# A nanobody against an Arthrobacter Hpt domain-containing protein

Target sequence: MLPLILSPQGRVPLIDHNTLLTLADQLDNPSAVKAFILDFIHVWDERFTRLADTVSRRDHAAAMEAVLSVRTSSMMVGAARLASLASTLEESVRLNDLSGAADILPSVEACGIQTIRELALCSEAVLG

Starting nanobody: EVQLVESGGGLVQAGGSLRLSCVASGISADTSSMAWYRQPPGNERDWVATIFYDVILYADSVKGRFTVSRDNAKNTLYLQMNSLEPEDTATYYCWDMRRGIWGQGTLVTVSS

Co-folded model of the target and the binder:
Amino acid sequence: MLPLILSPQGRVPLIDHNTLLTLADQLDNPSAVKAFILDFIHVWDERFTRLADTVSRRDHAAAMEAVLSVRTSSMMVGAARLASLASTLEESVRLNDLSGAADILPSVEACGIQTIRELALCSEAVLG
Amino acid sequence: EVQLVESGGGLVQAGGSLRLSCVASGISADTSSMAWYRQPPGNERDWVATIFYDVILYADSVKGRFTVSRDNAKNTLYLQMNSLEPEDTATYYCWDMRRGIWGQGTLVTVSS
């Protein structure tokens, strides 16, 4: 009995490369996929700043819009760990727990920085 | 400040068609990087389609049935939905990717 099972169980990868490969497969222009990823990288600081600001101001409606933007944009580019953190923060906002949401922000910021570094590398190596 | 307003939703029978509009208004409004999302009752918002300059991407579930187009003179994004199925029932939102701004949504109900 020798089961060879390779599974990244219980861990959310930083980047889901299958998402990026699917986008590249849907396009016949790899430069467009690269531009899409670079746009995510370029906008990240503003997107995170808006999330942090709306949570700190306790503006529930604006915070919900901001966290949805983080989650949806992260899912599009395959930023799986960032999307997972955004989902957790989204749940806190939905439950009107903005203090809990604020506690998650440093993790989102750190993950975002790591994510844009890795996406930059992926856009050059994997899609090039 | 930019605002997005969706319209064109309604009740339609399966196999029917609807055309949704998303008008972007305000200073610096543009439609160069936009997306359509939908939220089925009791579910999360799901991606439908993205327009990024001259590139258009579709979710597999809508490919071949939905078409995105844009009228830059009117700052309007369109979603033409054909061959509608009950599973397409949702509130449809447009989203400004760069600004992170969502519209208010328009309800589409597809009856069998």

The site is a helical face of this Hpt domain-containing protein. At the start, the binder's CDR2 lies against target L27, A35 and F36, CDR3 reaches D39, R47, R50, S69, S73 and M76, and the framework covers E65, L68 and T72. Numbering runs sequentially along each chain, without an antibody scheme. All structures and outcomes here are computed, and none has been confirmed by experiment.

## CDR3 and its CDR2 neighbours

Round 1 swaps M to N at position 97 and R to S at 98. The methionine lies against target F36 and M76, its backbone hydrogen-bonded to R47, and the arginine forms a salt bridge with D39. This variant is predicted to be a weaker binder than the starting design, our current lead. It cannot be placed reliably, and either the lost hydrophobic contact or the lost charge could be responsible.

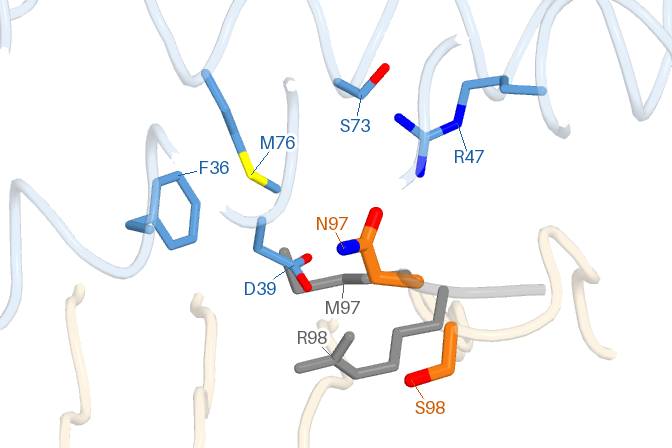
M97N and R98S overlaid on the earlier pose near target F36, D39, R47 and M76, with old side chains gray, new ones orange and target residues blue. Each close-up shows one of several predicted models, with close polar atoms joined by dashes; some don't hold up in repeat predictions, and the text doesn't count them.

Round 2 pairs R to S at 98, again removing the bridge to target D39, with D to E at 54, which has no persistent contact. Against the current lead, it likely loses on binding. The pose is uncertain, and suspicion falls on the swap shared with round 1.

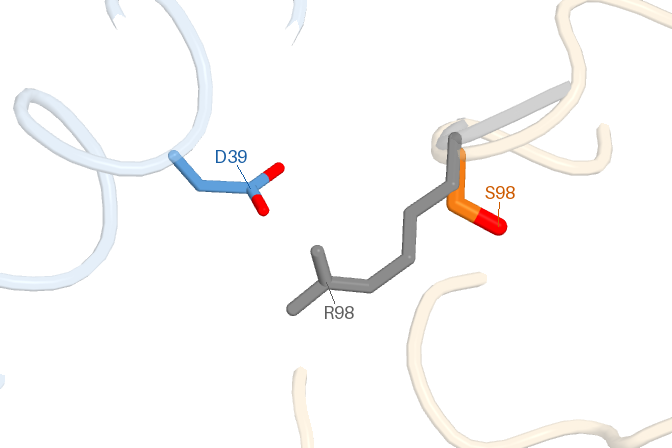
R98S overlaid on the earlier pose beside target D39.

Round 3 makes T to R at 50, F to V at 52 and R to K at 99. T50 grazes target F36 and M76, F52 rests on A35 and F36, and the backbone of R99 bonds to target R50. The predicted hold is looser, with no dependable pose. Putting a charge beside that hydrophobic patch while removing a ring from it is plausibly costly.

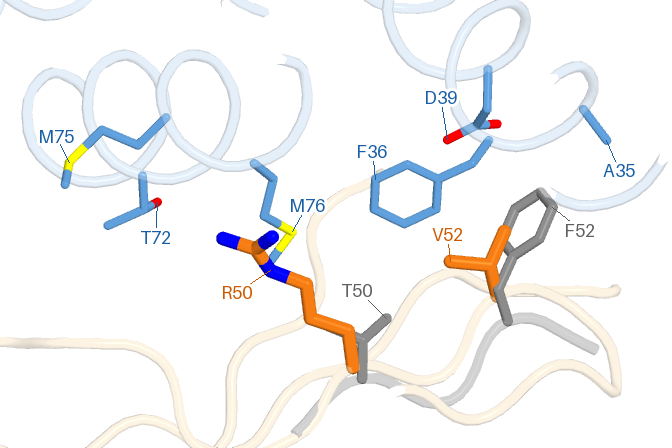
F52V and T50R overlaid on the earlier pose near target A35, F36 and M76.

Round 4 combines Y to Q at 58, which has no lasting contact, with R to S at 98 and R to P at 99, the residues bonded to target D39 and R50. The variant is predicted to bind more weakly. Its placement is unresolved; proline may constrain the loop badly, but the swaps cannot be separated.

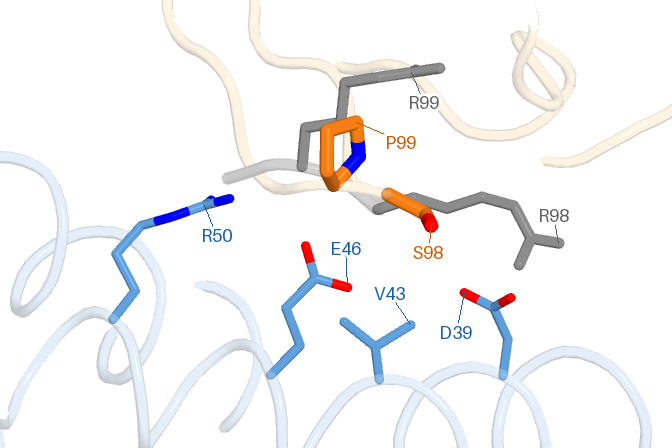
R98S and R99P with target D39, V43, E46 and R50.

Round 5 changes only T to G at 50, at the fringe of target F36 and M76. It likely loses to the current lead. No clear pose emerges, so this threonine may matter more than its light contact suggests, perhaps by steadying its strand.

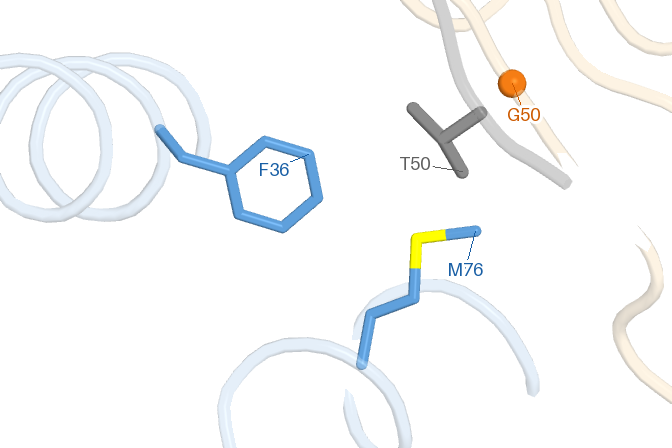
T50G overlaid on the earlier pose near target F36 and M76.

Round 6 makes A to I at 29, F to Y at 52 and G to Q at 100. A29 has no regular partner, F52 meets target A35 and F36, and the G100 backbone bonds to S69. The modelled grip loosens. With no trustworthy pose, no single swap can be blamed.

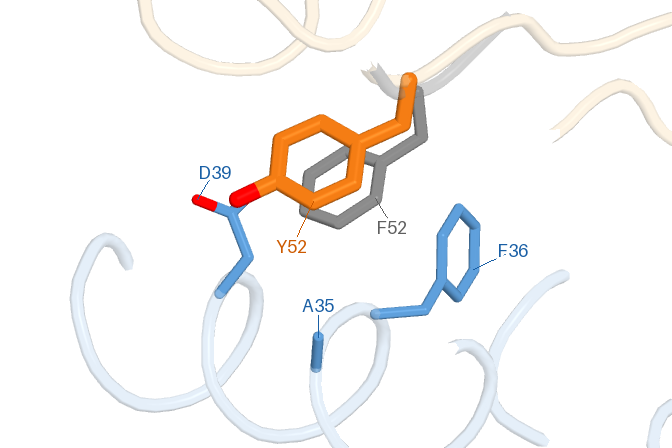
F52Y overlaid on the earlier pose near target A35, F36 and D39.

## CDR3 at target R47 and R50

Round 7 swaps R to S at 99 and G to I at 100, whose backbones bond to target R50 and S69 respectively. The result is predicted to be a much stronger binder and becomes the current lead. The S99 backbone now bonds to target R47, while I100 keeps the S69 bond and nestles against V43, E46, R47 and R50.

The pose shifts too: binder R45 gains a salt bridge to target E65, F52 trades A35 for L23 and L27, and W95 leaves S69. Isoleucine probably exploits the aliphatic stems of the charged target residues, and dropping an arginine may ease repulsion, though neither swap is tested alone.

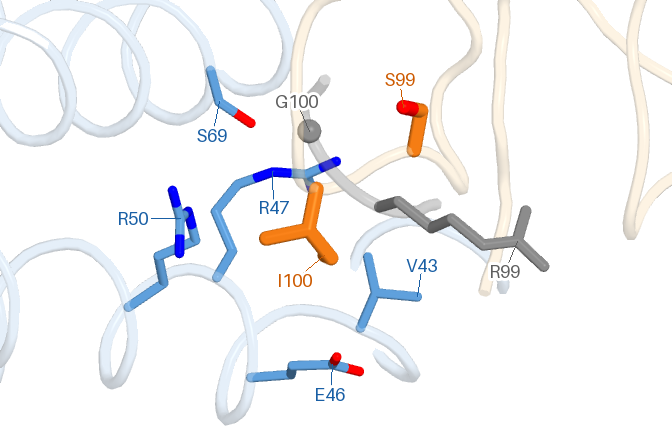
G100I and R99S with target V43, E46, R47, R50 and S69.

Round 8 makes M to V at 97, S to G at 99 and I to D at 100. M97 now touches target F36, D39, F40 and S73, S99 bonds to R47, and I100 fills its new niche. This set likely loses heavily on binding. D100 forms salt bridges with target R47 and R50, but V97 retains only its backbone bond, and the shifted pose breaks binder R45's bridge to E65. The new charge pairs apparently cannot repay the lost packing.

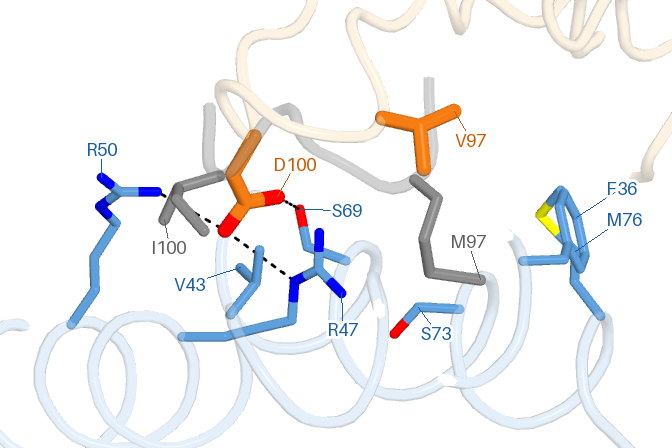
I100D and M97V with target F36, V43, R47, R50 and M76.

Round 9 tries I to E at 100 alone, replacing the side chain against target V43, E46, R47 and R50. The predicted hold is far looser, and the complex has no settled pose. Despite the arginines, this niche seems to favor nonpolar contact, and target E46 may repel an acid.

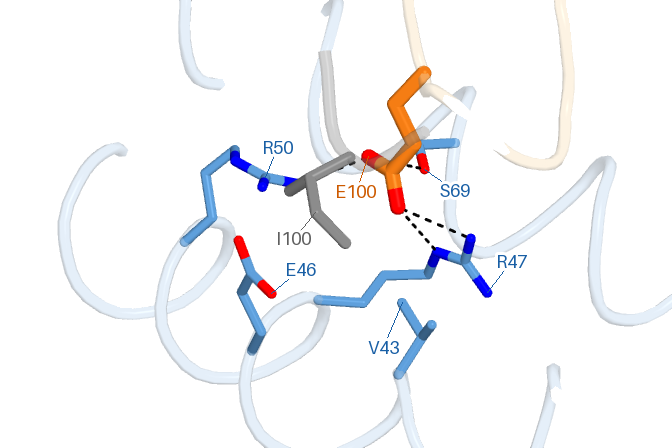
I100E with target V43, E46, R47, R50 and S69.

## The F36 and M76 patch and the flanks of CDR3

Round 10 swaps S to A at 33, F to Y at 52 and I to V at 100. S33 touches target F36, F52 spans L23, L27 and F36, and I100 sits as before. The variant is predicted to bind more strongly and takes over as the current lead. A33 stays on F36, while V100 keeps E46, R47 and R50 but releases V43. Y52 exchanges L27 for M76 and hydrogen-bonds to that residue's backbone, and binder M97 moves from F36 to M76. The new bond is an appealing explanation, but the same tyrosine was in round 6's losing set, so context may matter.

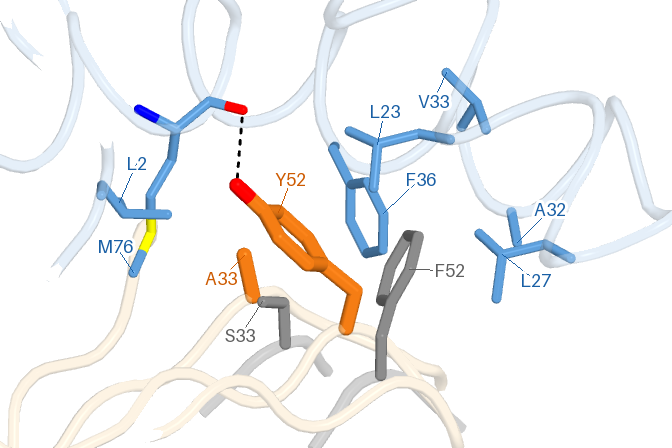
F52Y and S33A with target L23, L27, A32, F36 and M76.

Round 11 makes Y to R at 58, still without a regular partner, and I to S at 101, which leans on target R50. It likely loses on binding. S101 only brushes R50, and binder Y52 leaves M76 for L27 and the A32 backbone. Thinner cover over R50 may account for some of the loss.

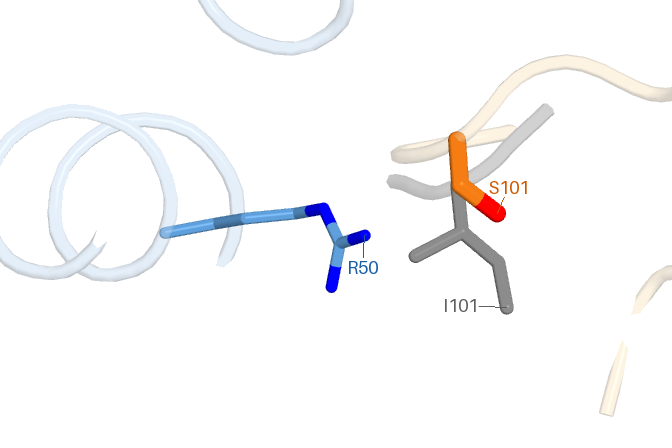
I101S beside target R50.

Round 12 swaps S to N at 32, a residue just skimming target F36 and D39. The computed grip is much looser. N32 finds no steady partner, and binder Y52 loses its bond to target M76. The larger side chain may disturb the neighbouring loops, although the contacts hardly explain so large an effect.

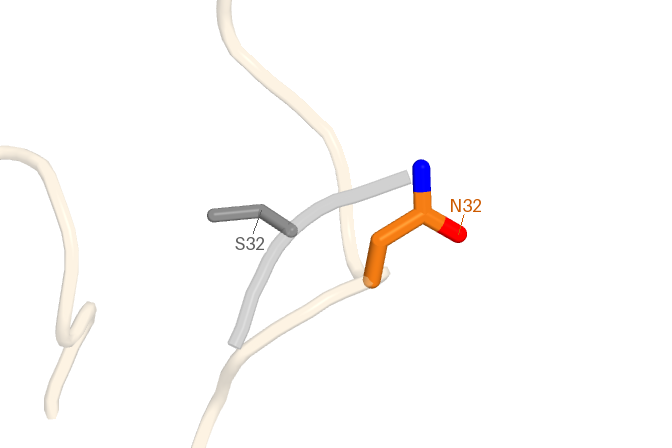
S32N, with the old binder laid onto the new pose and no target residue close enough to show.

Round 13 makes A to I at 33, against target F36, and V to M at 100, against E46, R47 and R50. The variant is predicted to be a far weaker binder. I33 still meets F36 and M100 adds V43, but the pose shifts, taking binder Y52 from target L23 and M76 toward L27 and A32. Extra bulk at either position may push the binder out of register.

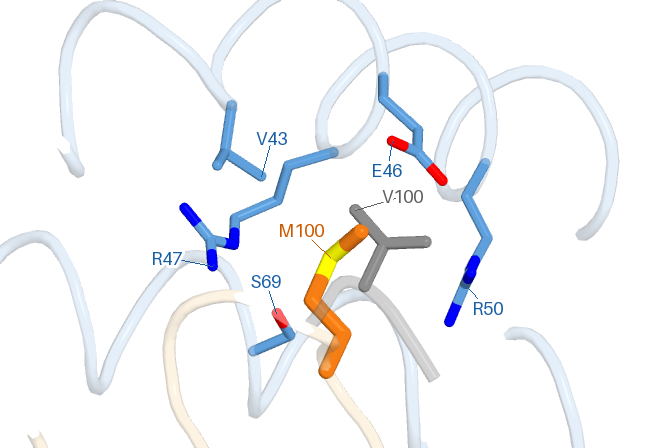
V100M with target V43, E46, R47, R50 and S69.

Round 14 swaps Y to N at 53, where the ring lies on target L27 and A32. It likely wins on binding and becomes the current lead. N53 touches target F36, binder T31 reaches A32, and binder A33 reaches M76. Binder E44 also escapes a close approach to the like-charged target E90. Removing the large ring probably lets CDR1 settle closer.

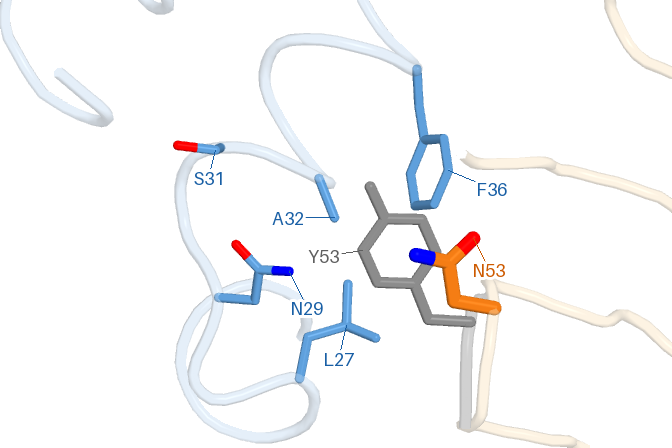
Y53N with target L27, N29, S31, A32 and F36.

## The base of the loops and CDR3

Round 15 swaps M to Q at 34, which only grazes target M76. The predicted hold is much looser. Q34 has no lasting contact, and binder T31, A33 and Y37 lose target A32, M76 and L68 respectively. This position usually points into a nanobody's core, so a polar residue may undermine CDR1.

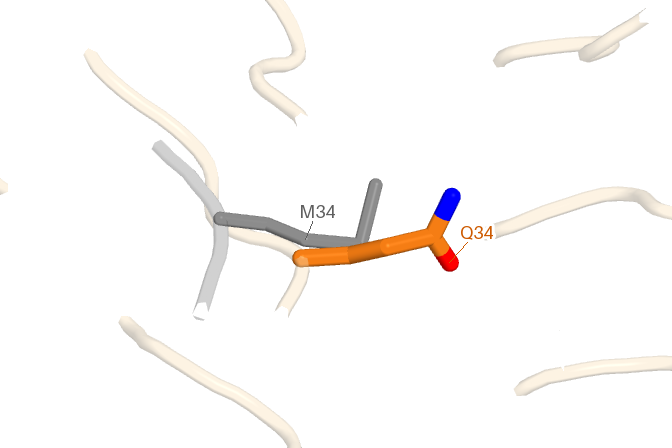
M34Q, with no target residue close enough to show.

Round 16 makes S to L at 32, I to T at 51 and D to R at 96, residues that lightly touch target F36, M76 and R47 respectively. The variant is predicted to bind far more weakly. L32 gains packing with target L27 and F36, but T51 loses touch and R96 brings a positive charge near R47. The same T31, A33 and Y37 contacts disappear, and binder E44 again nears target E90, suggesting a poorer overall seating.

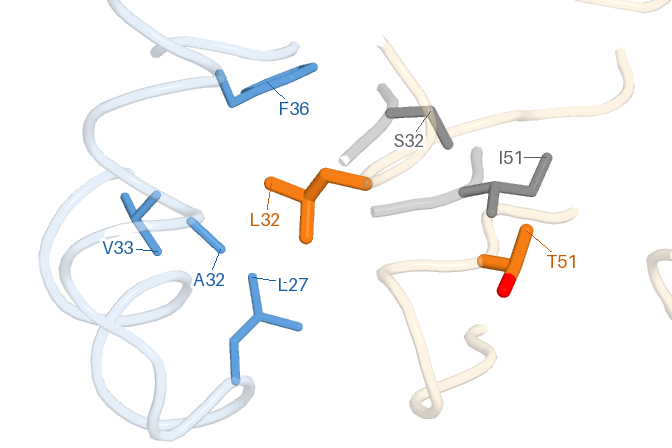
S32L and I51T with target L27, A32, V33 and F36.

Round 17 swaps S to D at 99, whose backbone bonds to target R47. It likely loses by a wide margin, and no reliable pose is found. The acid may be repelled by target D39 or E46, or may distort the turn, but there are no contacts to check this against.

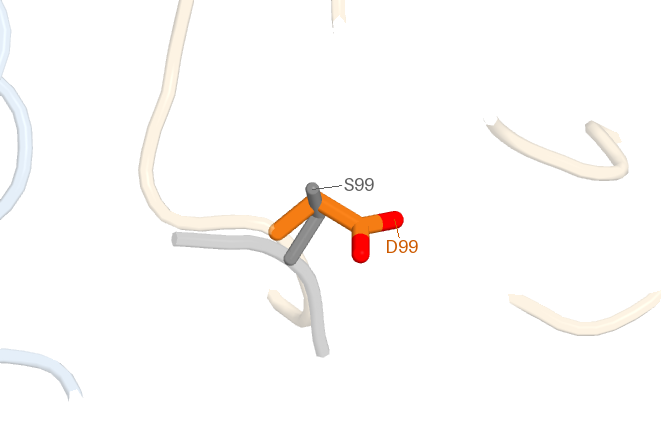
S99D, with no target residue close enough to show.

Round 18 makes I to V at 51, at the edge of target M76, and W to M at 95, which hydrogen-bonds to S69 and covers T72, S73 and M76. The modelled grip is far looser, with the placement uncertain. Losing the broad indole and its hydrogen bond donor is the likelier cause, though it is not isolated.

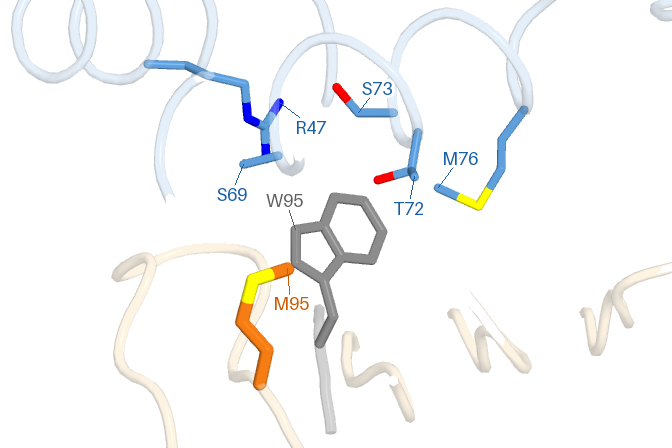
W95M with target R47, S69, T72, S73 and M76.

## What the target wants

The best design comes from round 14 and carries A33, Y52, N53, S99 and V100. It has a confidently modelled interface and is predicted to bind far better than the start.

Final sequence: EVQLVESGGGLVQAGGSLRLSCVASGISADTSAMAWYRQPPGNERDWVATIYNDVILYADSVKGRFTVSRDNAKNTLYLQMNSLEPEDTATYYCWDMRSVIWGQGTLVTVSS

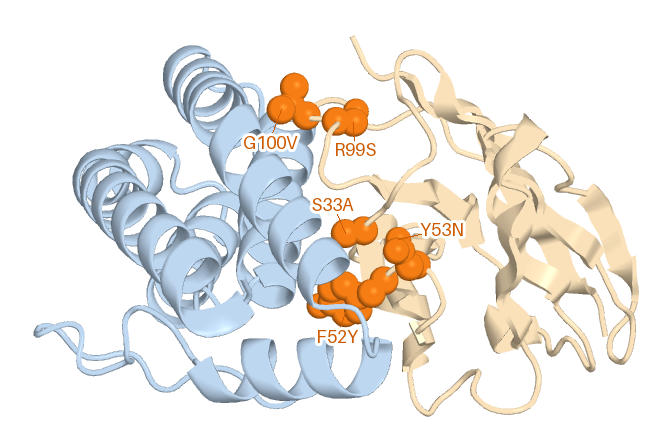
The final complex, with the target pale blue, the binder pale orange and side chains that differ from the start as orange spheres.

The predictions favor close, largely nonpolar cover of target F36 and M76. The binder supplies it with a small A33, T50, a tyrosine at 52 that also bonds to the M76 backbone, and a compact N53. W95 and M97 extend that cover toward target S73, while R98 stays against D39.

At target E46, R47 and R50, the favored arrangement is serine at 99, a branched hydrophobic residue such as valine or isoleucine at 100, and isoleucine at 101. The framework completes the interface: Y37 hydrogen-bonds to target T72, and R45 and W102 engage E65 and L68.

The predictions argue against acids at 99 or 100, however inviting the target's arginines look, and against glycine at 50, glutamine at 34 and larger residues at 32. Extra bulk at 33 and replacements of W95, M97 or R98 also look unfavorable, though they appear only in combination with other swaps.